How does a small protein grip a surface that is both oily and acidic? This site on the universal stress protein UspA sets nonpolar side chains beside a helix rich in glutamates, so a binder has to cover groups that avoid water without stranding charges that need it. All structures and outcomes described here are computed predictions, plausible but untested by experiment.

Target sequence: MSKNVMVCVTQQKTCDRLIRYGHDILGKEKGELFIIHVAHYQFKFLGNSQEGEALEYLYEKAMEYGAQLTVVRSNDVLDTLIDLVKKYKISHIVLGESGESAEGSNVVQQLTQKVKAQAEVIVVPAG

Starting binder, 69 residues: NSEAEQRAALSAELERILGLMKALARSKSKEGRRKFKRYEFIFKVLAPPGASEEHLRRHRELVAINRAN

Predicted structure:
Amino acid sequence: MSKNVMVCVTQQKTCDRLIRYGHDILGKEKGELFIIHVAHYQFKFLGNSQEGEALEYLYEKAMEYGAQLTVVRSNDVLDTLIDLVKKYKISHIVLGESGESAEGSNVVQQLTQKVKAQAEVIVVPAG
Amino acid sequence: NSEAEQRAALSAELERILGLMKALARSKSKEGRRKFKRYEFIFKVLAPPGASEEHLRRHRELVAINRAN
């Protein structure tokens, strides 16, 4: 059974730390690393006003870590994440800690409950 | 602010990316081919939904040129 690690990134300044954490979880095990960015239509990719730069950054990080990259804009971020977990047979999900928003904590909590039969959710503390 | 300003900014960025893809479409170098694939990906992510039919056509054409290269 392959170990498929999904790293959910939200802001550019925290991407490298989260991606490294996911890479370390995969280690040398059989499986793939997935970098996932699901952004609501109201927000800029990675919180970067220059979205082309954000996408170049993510593409280069995916190449650097040998990861698969998925970037999706969606009005339903939670359902999109759940669908990707199922699609890529994800066993481990790496998320950043939501320091500012009850809404972000709610998404993490709901994702964890909805995927717990398949995947372990790991929340990386803010630095 | 407005939806019109956001739409104009997106259109300008797509034009810039298409220009870069055009400059790289026939590249034979490893680096040029890698850069083309990067911009191909970026266009696909930025364009949906609502990219103009003209932008979508140019993107398809440039991808076809690069694949035949």

Each variant is made from the best design so far and compared with it. A mutation is carried forward only if it improves on that design.

## L46→M

L46, on the binder's second helix, rests against the target's F45 and L55. If we make L46→M, do we lose affinity?

No, predicted affinity is about the same. Methionine keeps the contact with L55 but gives up F45, which suggests that a flexible nonpolar chain reaching L55 is enough here.

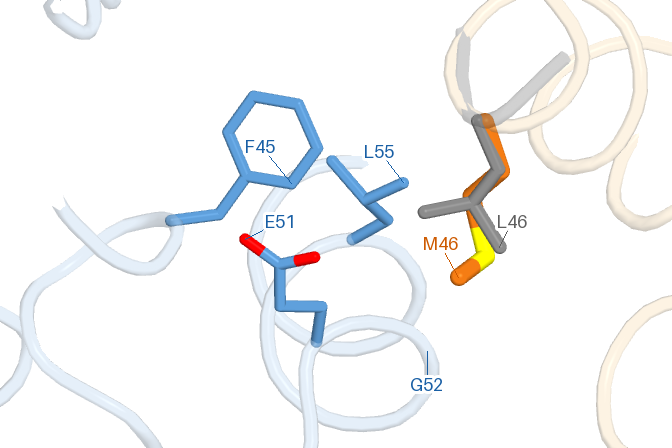
L46→M, with the old side chain in gray, the new one in orange, and target residues F45, E51, G52 and L55 in blue. Throughout, dashed lines are the polar contacts of just the one model drawn; a bond that most other predictions lack is treated as absent in the text.

## L20→K

L20, on the binder's first helix, has no lasting contact with UspA. Is the L20→K variant better, worse or the same for binding?

The same, as modelled. Lysine also stays clear of the target, probably explaining why the added charge matters little.

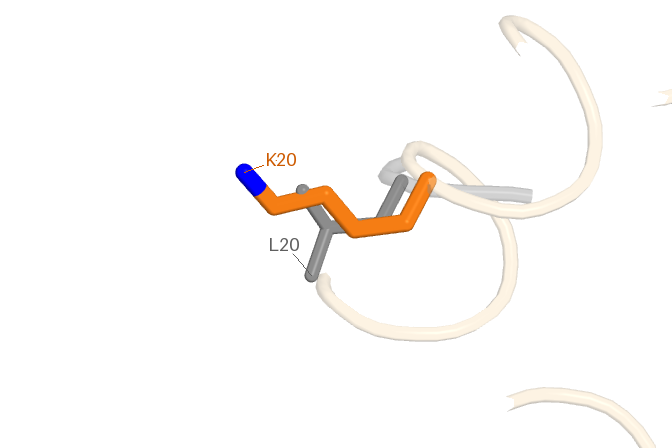
L20→K, with no target residue near enough to be shown.

## E13→N

E13, also on the first helix, only grazes the target's G52. Does the E13→N variant bind more tightly than the best design so far?

No, predicted binding is weaker. Asparagine is shorter and uncharged, but it grazes G52 much as glutamate does, so the contacts do not explain the loss.

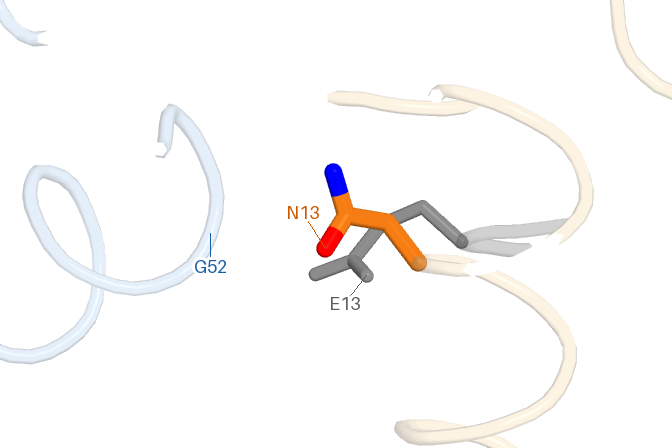
E13→N beside the target's G52.

## L46→V

The binder's L46 lies against F45 in a target loop and L55 in a target helix. If we make L46→V, do we lose affinity?

Yes, computed affinity falls. Valine loses F45 and hardly reaches L55. It is nonpolar like leucine and methionine, but seems too short to span the gap.

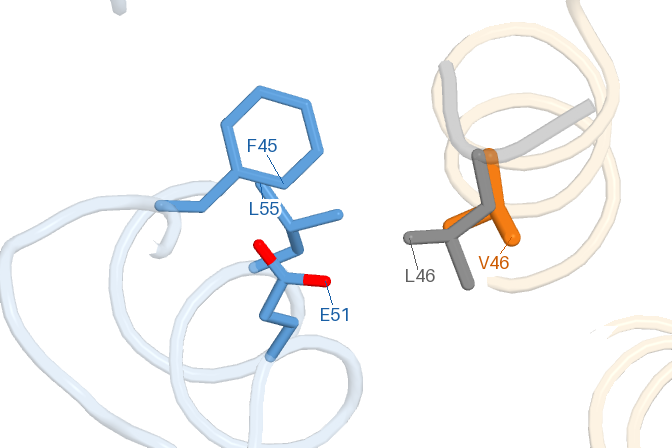
L46→V with target residues F45, E51 and L55.

## F41→M

F41, on the binder's second helix, nestles against the target's Y59, L69 and V71. Is F41→M better, worse or the same as the best design so far?

Worse, in the prediction. Methionine merely brushes Y59 and loses the other partners. Elsewhere, the binder's I42 now meets Y59, and its E13 comes near the like-charged target E53. A broad, flat ring probably covers this patch in a way that a slender chain cannot.

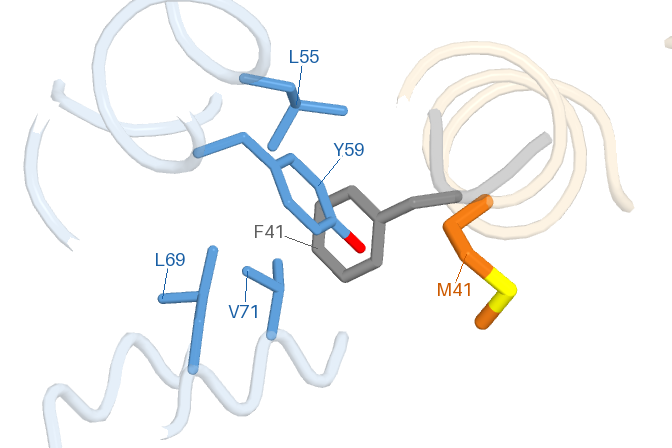
F41→M among target residues L55, Y59, L69 and V71.

## V45→W

The binder's V45, one turn further along, sits among the target's F45, L55 and V71. Does the V45→W variant bind more tightly?

No, binding is predicted to be far weaker. The variant cannot be placed reliably on the target, so its contacts are unknown. Tryptophan is likely too big for a space that suits valine.

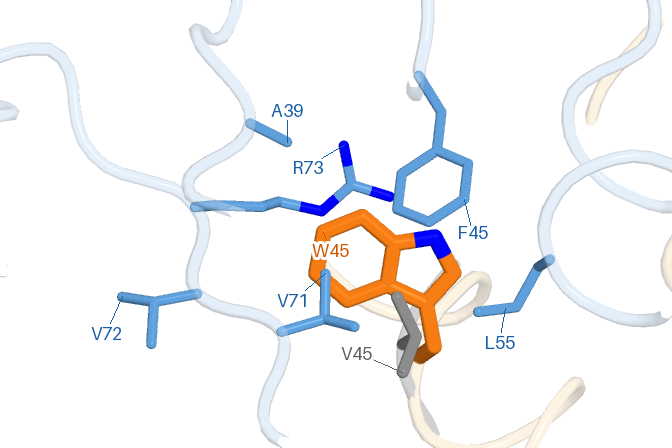
V45→W with nearby target residues, including F45, L55 and V71.

## Y39→P

Y39, within the binder's second helix, forms a hydrogen bond with the target's E56. Does making Y39→P cost affinity?

Yes, predicted affinity drops sharply, and no trustworthy bound arrangement emerges. Proline removes both ring and hydroxyl. It also lacks the backbone NH that a helix relies on, so it may distort the segment facing UspA.

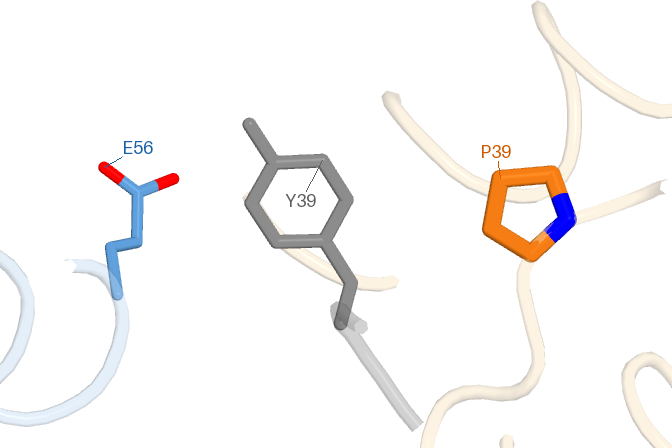
Y39→P overlaid on the earlier design's pose, with the target's E56.

## L46→Y

The binder's L46 offers a branched hydrocarbon to the target's F45 and L55. Is L46→Y better, worse or the same for binding?

Worse, as computed. Tyrosine still touches both residues, so lost contacts are not the explanation. Its rigid ring or polar hydroxyl may fit less comfortably than leucine or methionine does.

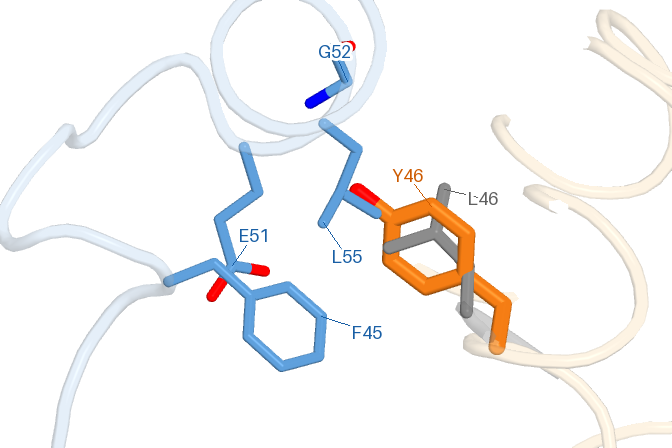
L46→Y with target residues F45, E51, G52 and L55.

## R34→V

R34, on the binder's second helix, makes only glancing contact with the target's E60. Does R34→V bind more tightly than the best design so far?

No, modelled binding is essentially unchanged. Valine makes an equally faint contact with the target's M63. The arginine forms no salt bridge to the target, so there is presumably little to lose.

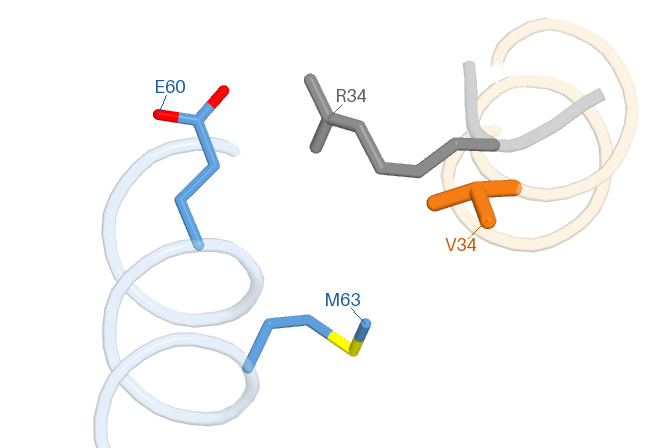
R34→V near the target's E60 and M63.

## R38→W

The binder's R38, on the same helix, forms salt bridges with the target's E56 and E60 and leans on Y59. If we make R38→W, do we lose affinity?

Yes, affinity is expected to fall. Tryptophan lies against the target's L55 and Y59, but the salt bridges are gone. Nonpolar contact apparently does not make up for taking a positive partner away from the glutamates.

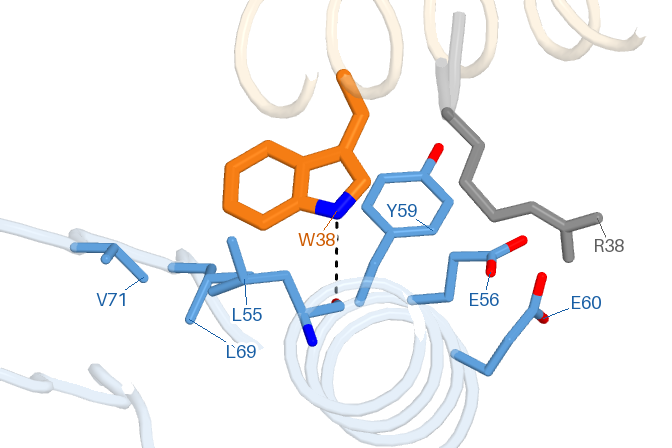
R38→W with surrounding target residues, including L55, E56, Y59 and E60.

## I42→F

I42, on the binder's second helix, presses against the target's L55 and E56. Is I42→F better, worse or the same as the best design so far?

Far worse, by prediction, with no dependable position on the target. Phenylalanine keeps the nonpolar character, so the likely trouble is shape: its ring may hold the binder and target helices apart.

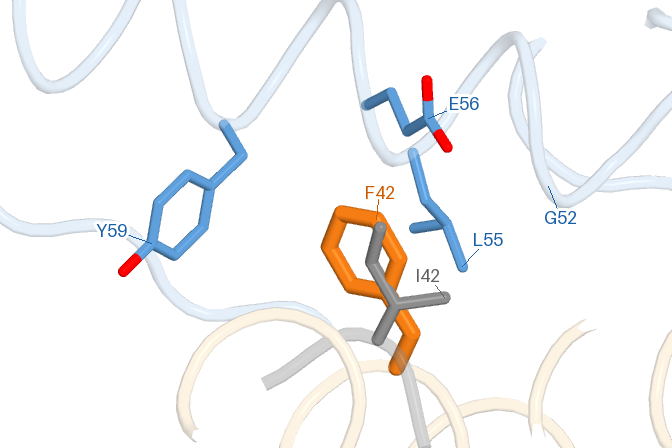
I42→F with target residues G52, L55, E56 and Y59.

## I42→R

The binder's I42 touches both a nonpolar target residue, L55, and an acidic one, E56. Does the I42→R variant bind more tightly?

No, predicted binding is much weaker, and how the variant would sit is uncertain. Arginine could in principle pair with glutamate, but this result and the phenylalanine one suggest that the position needs a compact hydrophobic side chain.

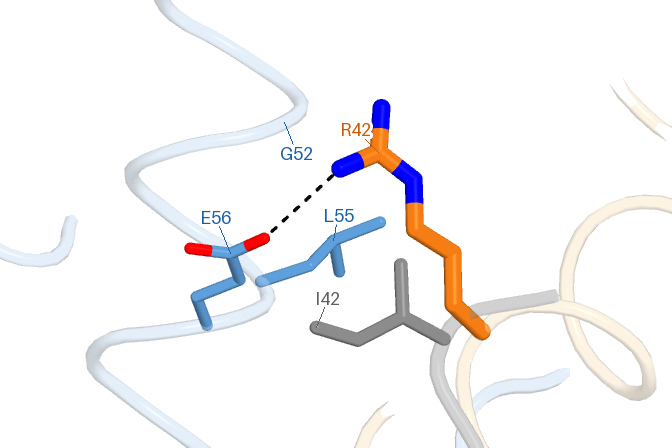
I42→R with target residues G52, L55 and E56.

## K37→E

K37, on the binder's second helix, just brushes the target's Y59. If we reverse its charge with K37→E, do we lose affinity?

No, computed affinity holds about level. Glutamate brushes Y59 too. The position seems peripheral enough to tolerate either charge, even against an acidic target.

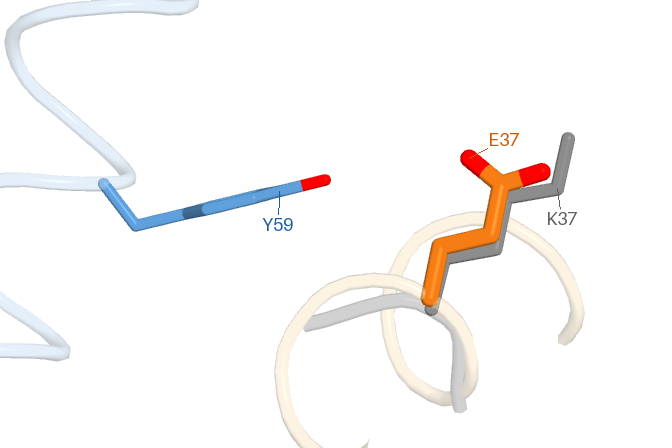
K37→E beside the target's Y59.

## E13→Q

The binder's E13 lies just within reach of the target's G52. Is E13→Q better, worse or the same for binding?

About the same, as predicted. Glutamine forms a hydrogen bond to the backbone of G52, with no clear benefit. Since the equally neutral but shorter asparagine does worse, length may matter more than charge here.

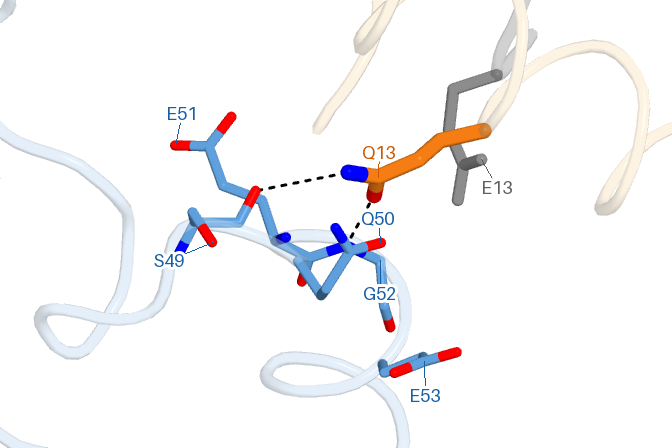
E13→Q alongside the target's S49, Q50, E51, G52 and E53.

## V45→Y

The binder's V45 tucks into the cluster formed by the target's F45, L55 and V71. Does V45→Y bind more tightly than the best design so far?

No, modelled binding is far weaker, and no convincing complex results. Tyrosine fares like tryptophan, supporting the idea that this spot has no room for a large aromatic ring.

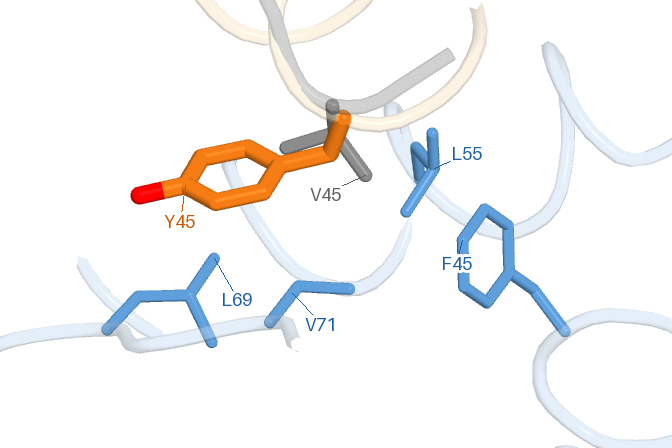
V45→Y among target residues F45, L55, L69 and V71.

## Y39→G

The binder's Y39 is a hydrogen-bond partner for the target's E56. If we remove its side chain with Y39→G, do we lose affinity?

Yes, predicted affinity falls steeply, and the binder's placement becomes unreliable. Glycine and proline both remove the tyrosine's interactions and both favor helices poorly, so these variants cannot separate a lost contact from a weakened fold.

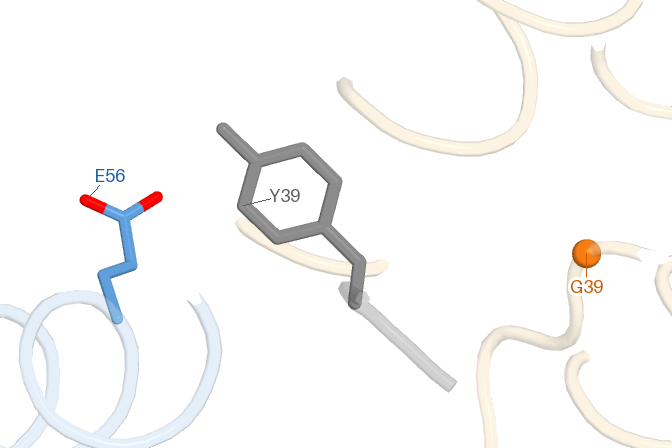
Y39→G superimposed on the earlier design's pose, with the target's E56.

## I17→Y

The starting binder is still the best design so far, and its I17, on the first helix, makes no consistent contact with UspA. Is I17→Y better, worse or the same for binding?

Far better, in the prediction, and the mutation is carried forward. Tyrosine lies against the target's G52 and E56, forming hydrogen bonds with E56 and the backbone of G52. The binder's E13 also gains a hydrogen bond to that backbone.

Glycine has no side chain, so it leaves the target's backbone open to an approaching ring. Tyrosine probably helps by reaching that surface, which isoleucine does not, and giving the first helix a firm hold beside the second.

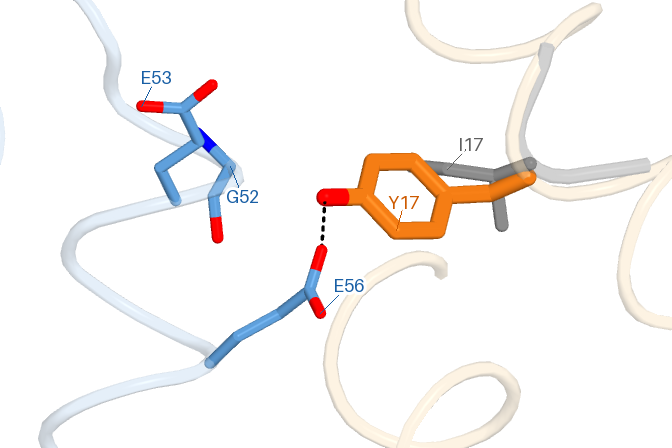
I17→Y with target residues G52, E53 and E56.

## R38→K

In the binder carrying Y17, R38 lies against the target's E56, Y59 and E60 and forms salt bridges with both glutamates. Does R38→K bind more tightly than this design?

Yes, it is predicted to bind more tightly, and the mutation is kept. Lysine preserves the salt bridges that tryptophan loses and still rests on Y59 and E60, though it no longer presses against E56. The contacts do not clearly explain the gain; the smaller charged tip may simply fit more easily between the glutamates.

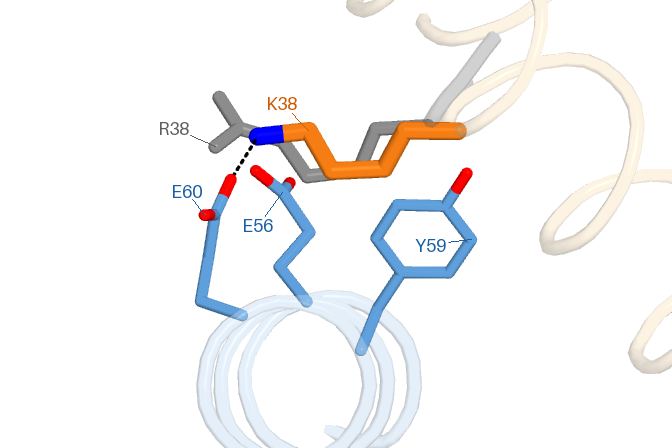
R38→K with target residues E56, Y59 and E60.

## What does UspA want from a binder?

The best design overall is I17→Y + R38→K, which is predicted to bind far better than the start.

Final sequence: NSEAEQRAALSAELERYLGLMKALARSKSKEGRRKFKKYEFIFKVLAPPGASEEHLRRHRELVAINRAN

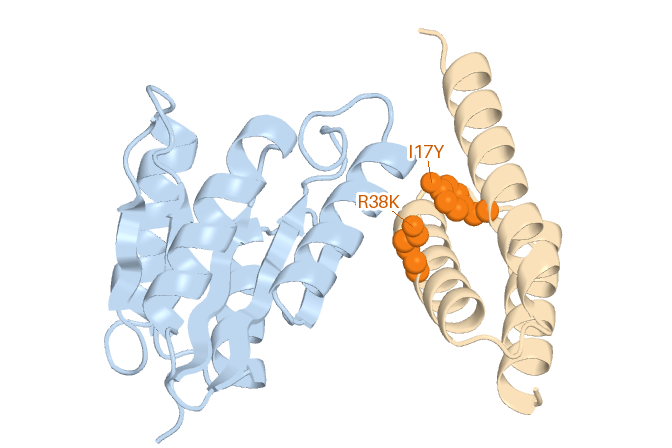
The whole final complex, with the target in pale blue, the binder in pale orange, and the side chains from I17→Y + R38→K as orange spheres.

The predictions favor a closely fitted nonpolar face on the binder's second helix, covering the target's F45, L55, Y59, L69 and V71. That means an aromatic ring at binder position 41, compact isoleucine and valine at 42 and 45, and leucine or methionine at 46, long enough to reach L55.

Beside that face, they favor polar partners for the target's acidic helix. Binder position 38 does best with a positive charge bridging E56 and E60, with lysine ahead of arginine when Y17 is present. Tyrosine at 17 supplies both packing and hydrogen bonds at the target's G52 and E56. In the final complex, the binder's E13 also bonds to the G52 backbone, and its R16 forms a salt bridge with E56, though no variant tests R16. The mutations tried at binder positions 20, 34 and 37 make little difference.

The predictions weigh most heavily against large side chains at binder positions 42 and 45 and against proline or glycine at 39. Y39 is not among the final interface contacts, so its value may lie in supporting the fold. They also disfavor replacing the ring at 41 with methionine, trading the charge at 38 for tryptophan, shortening 13 to asparagine, and putting valine or tyrosine at 46.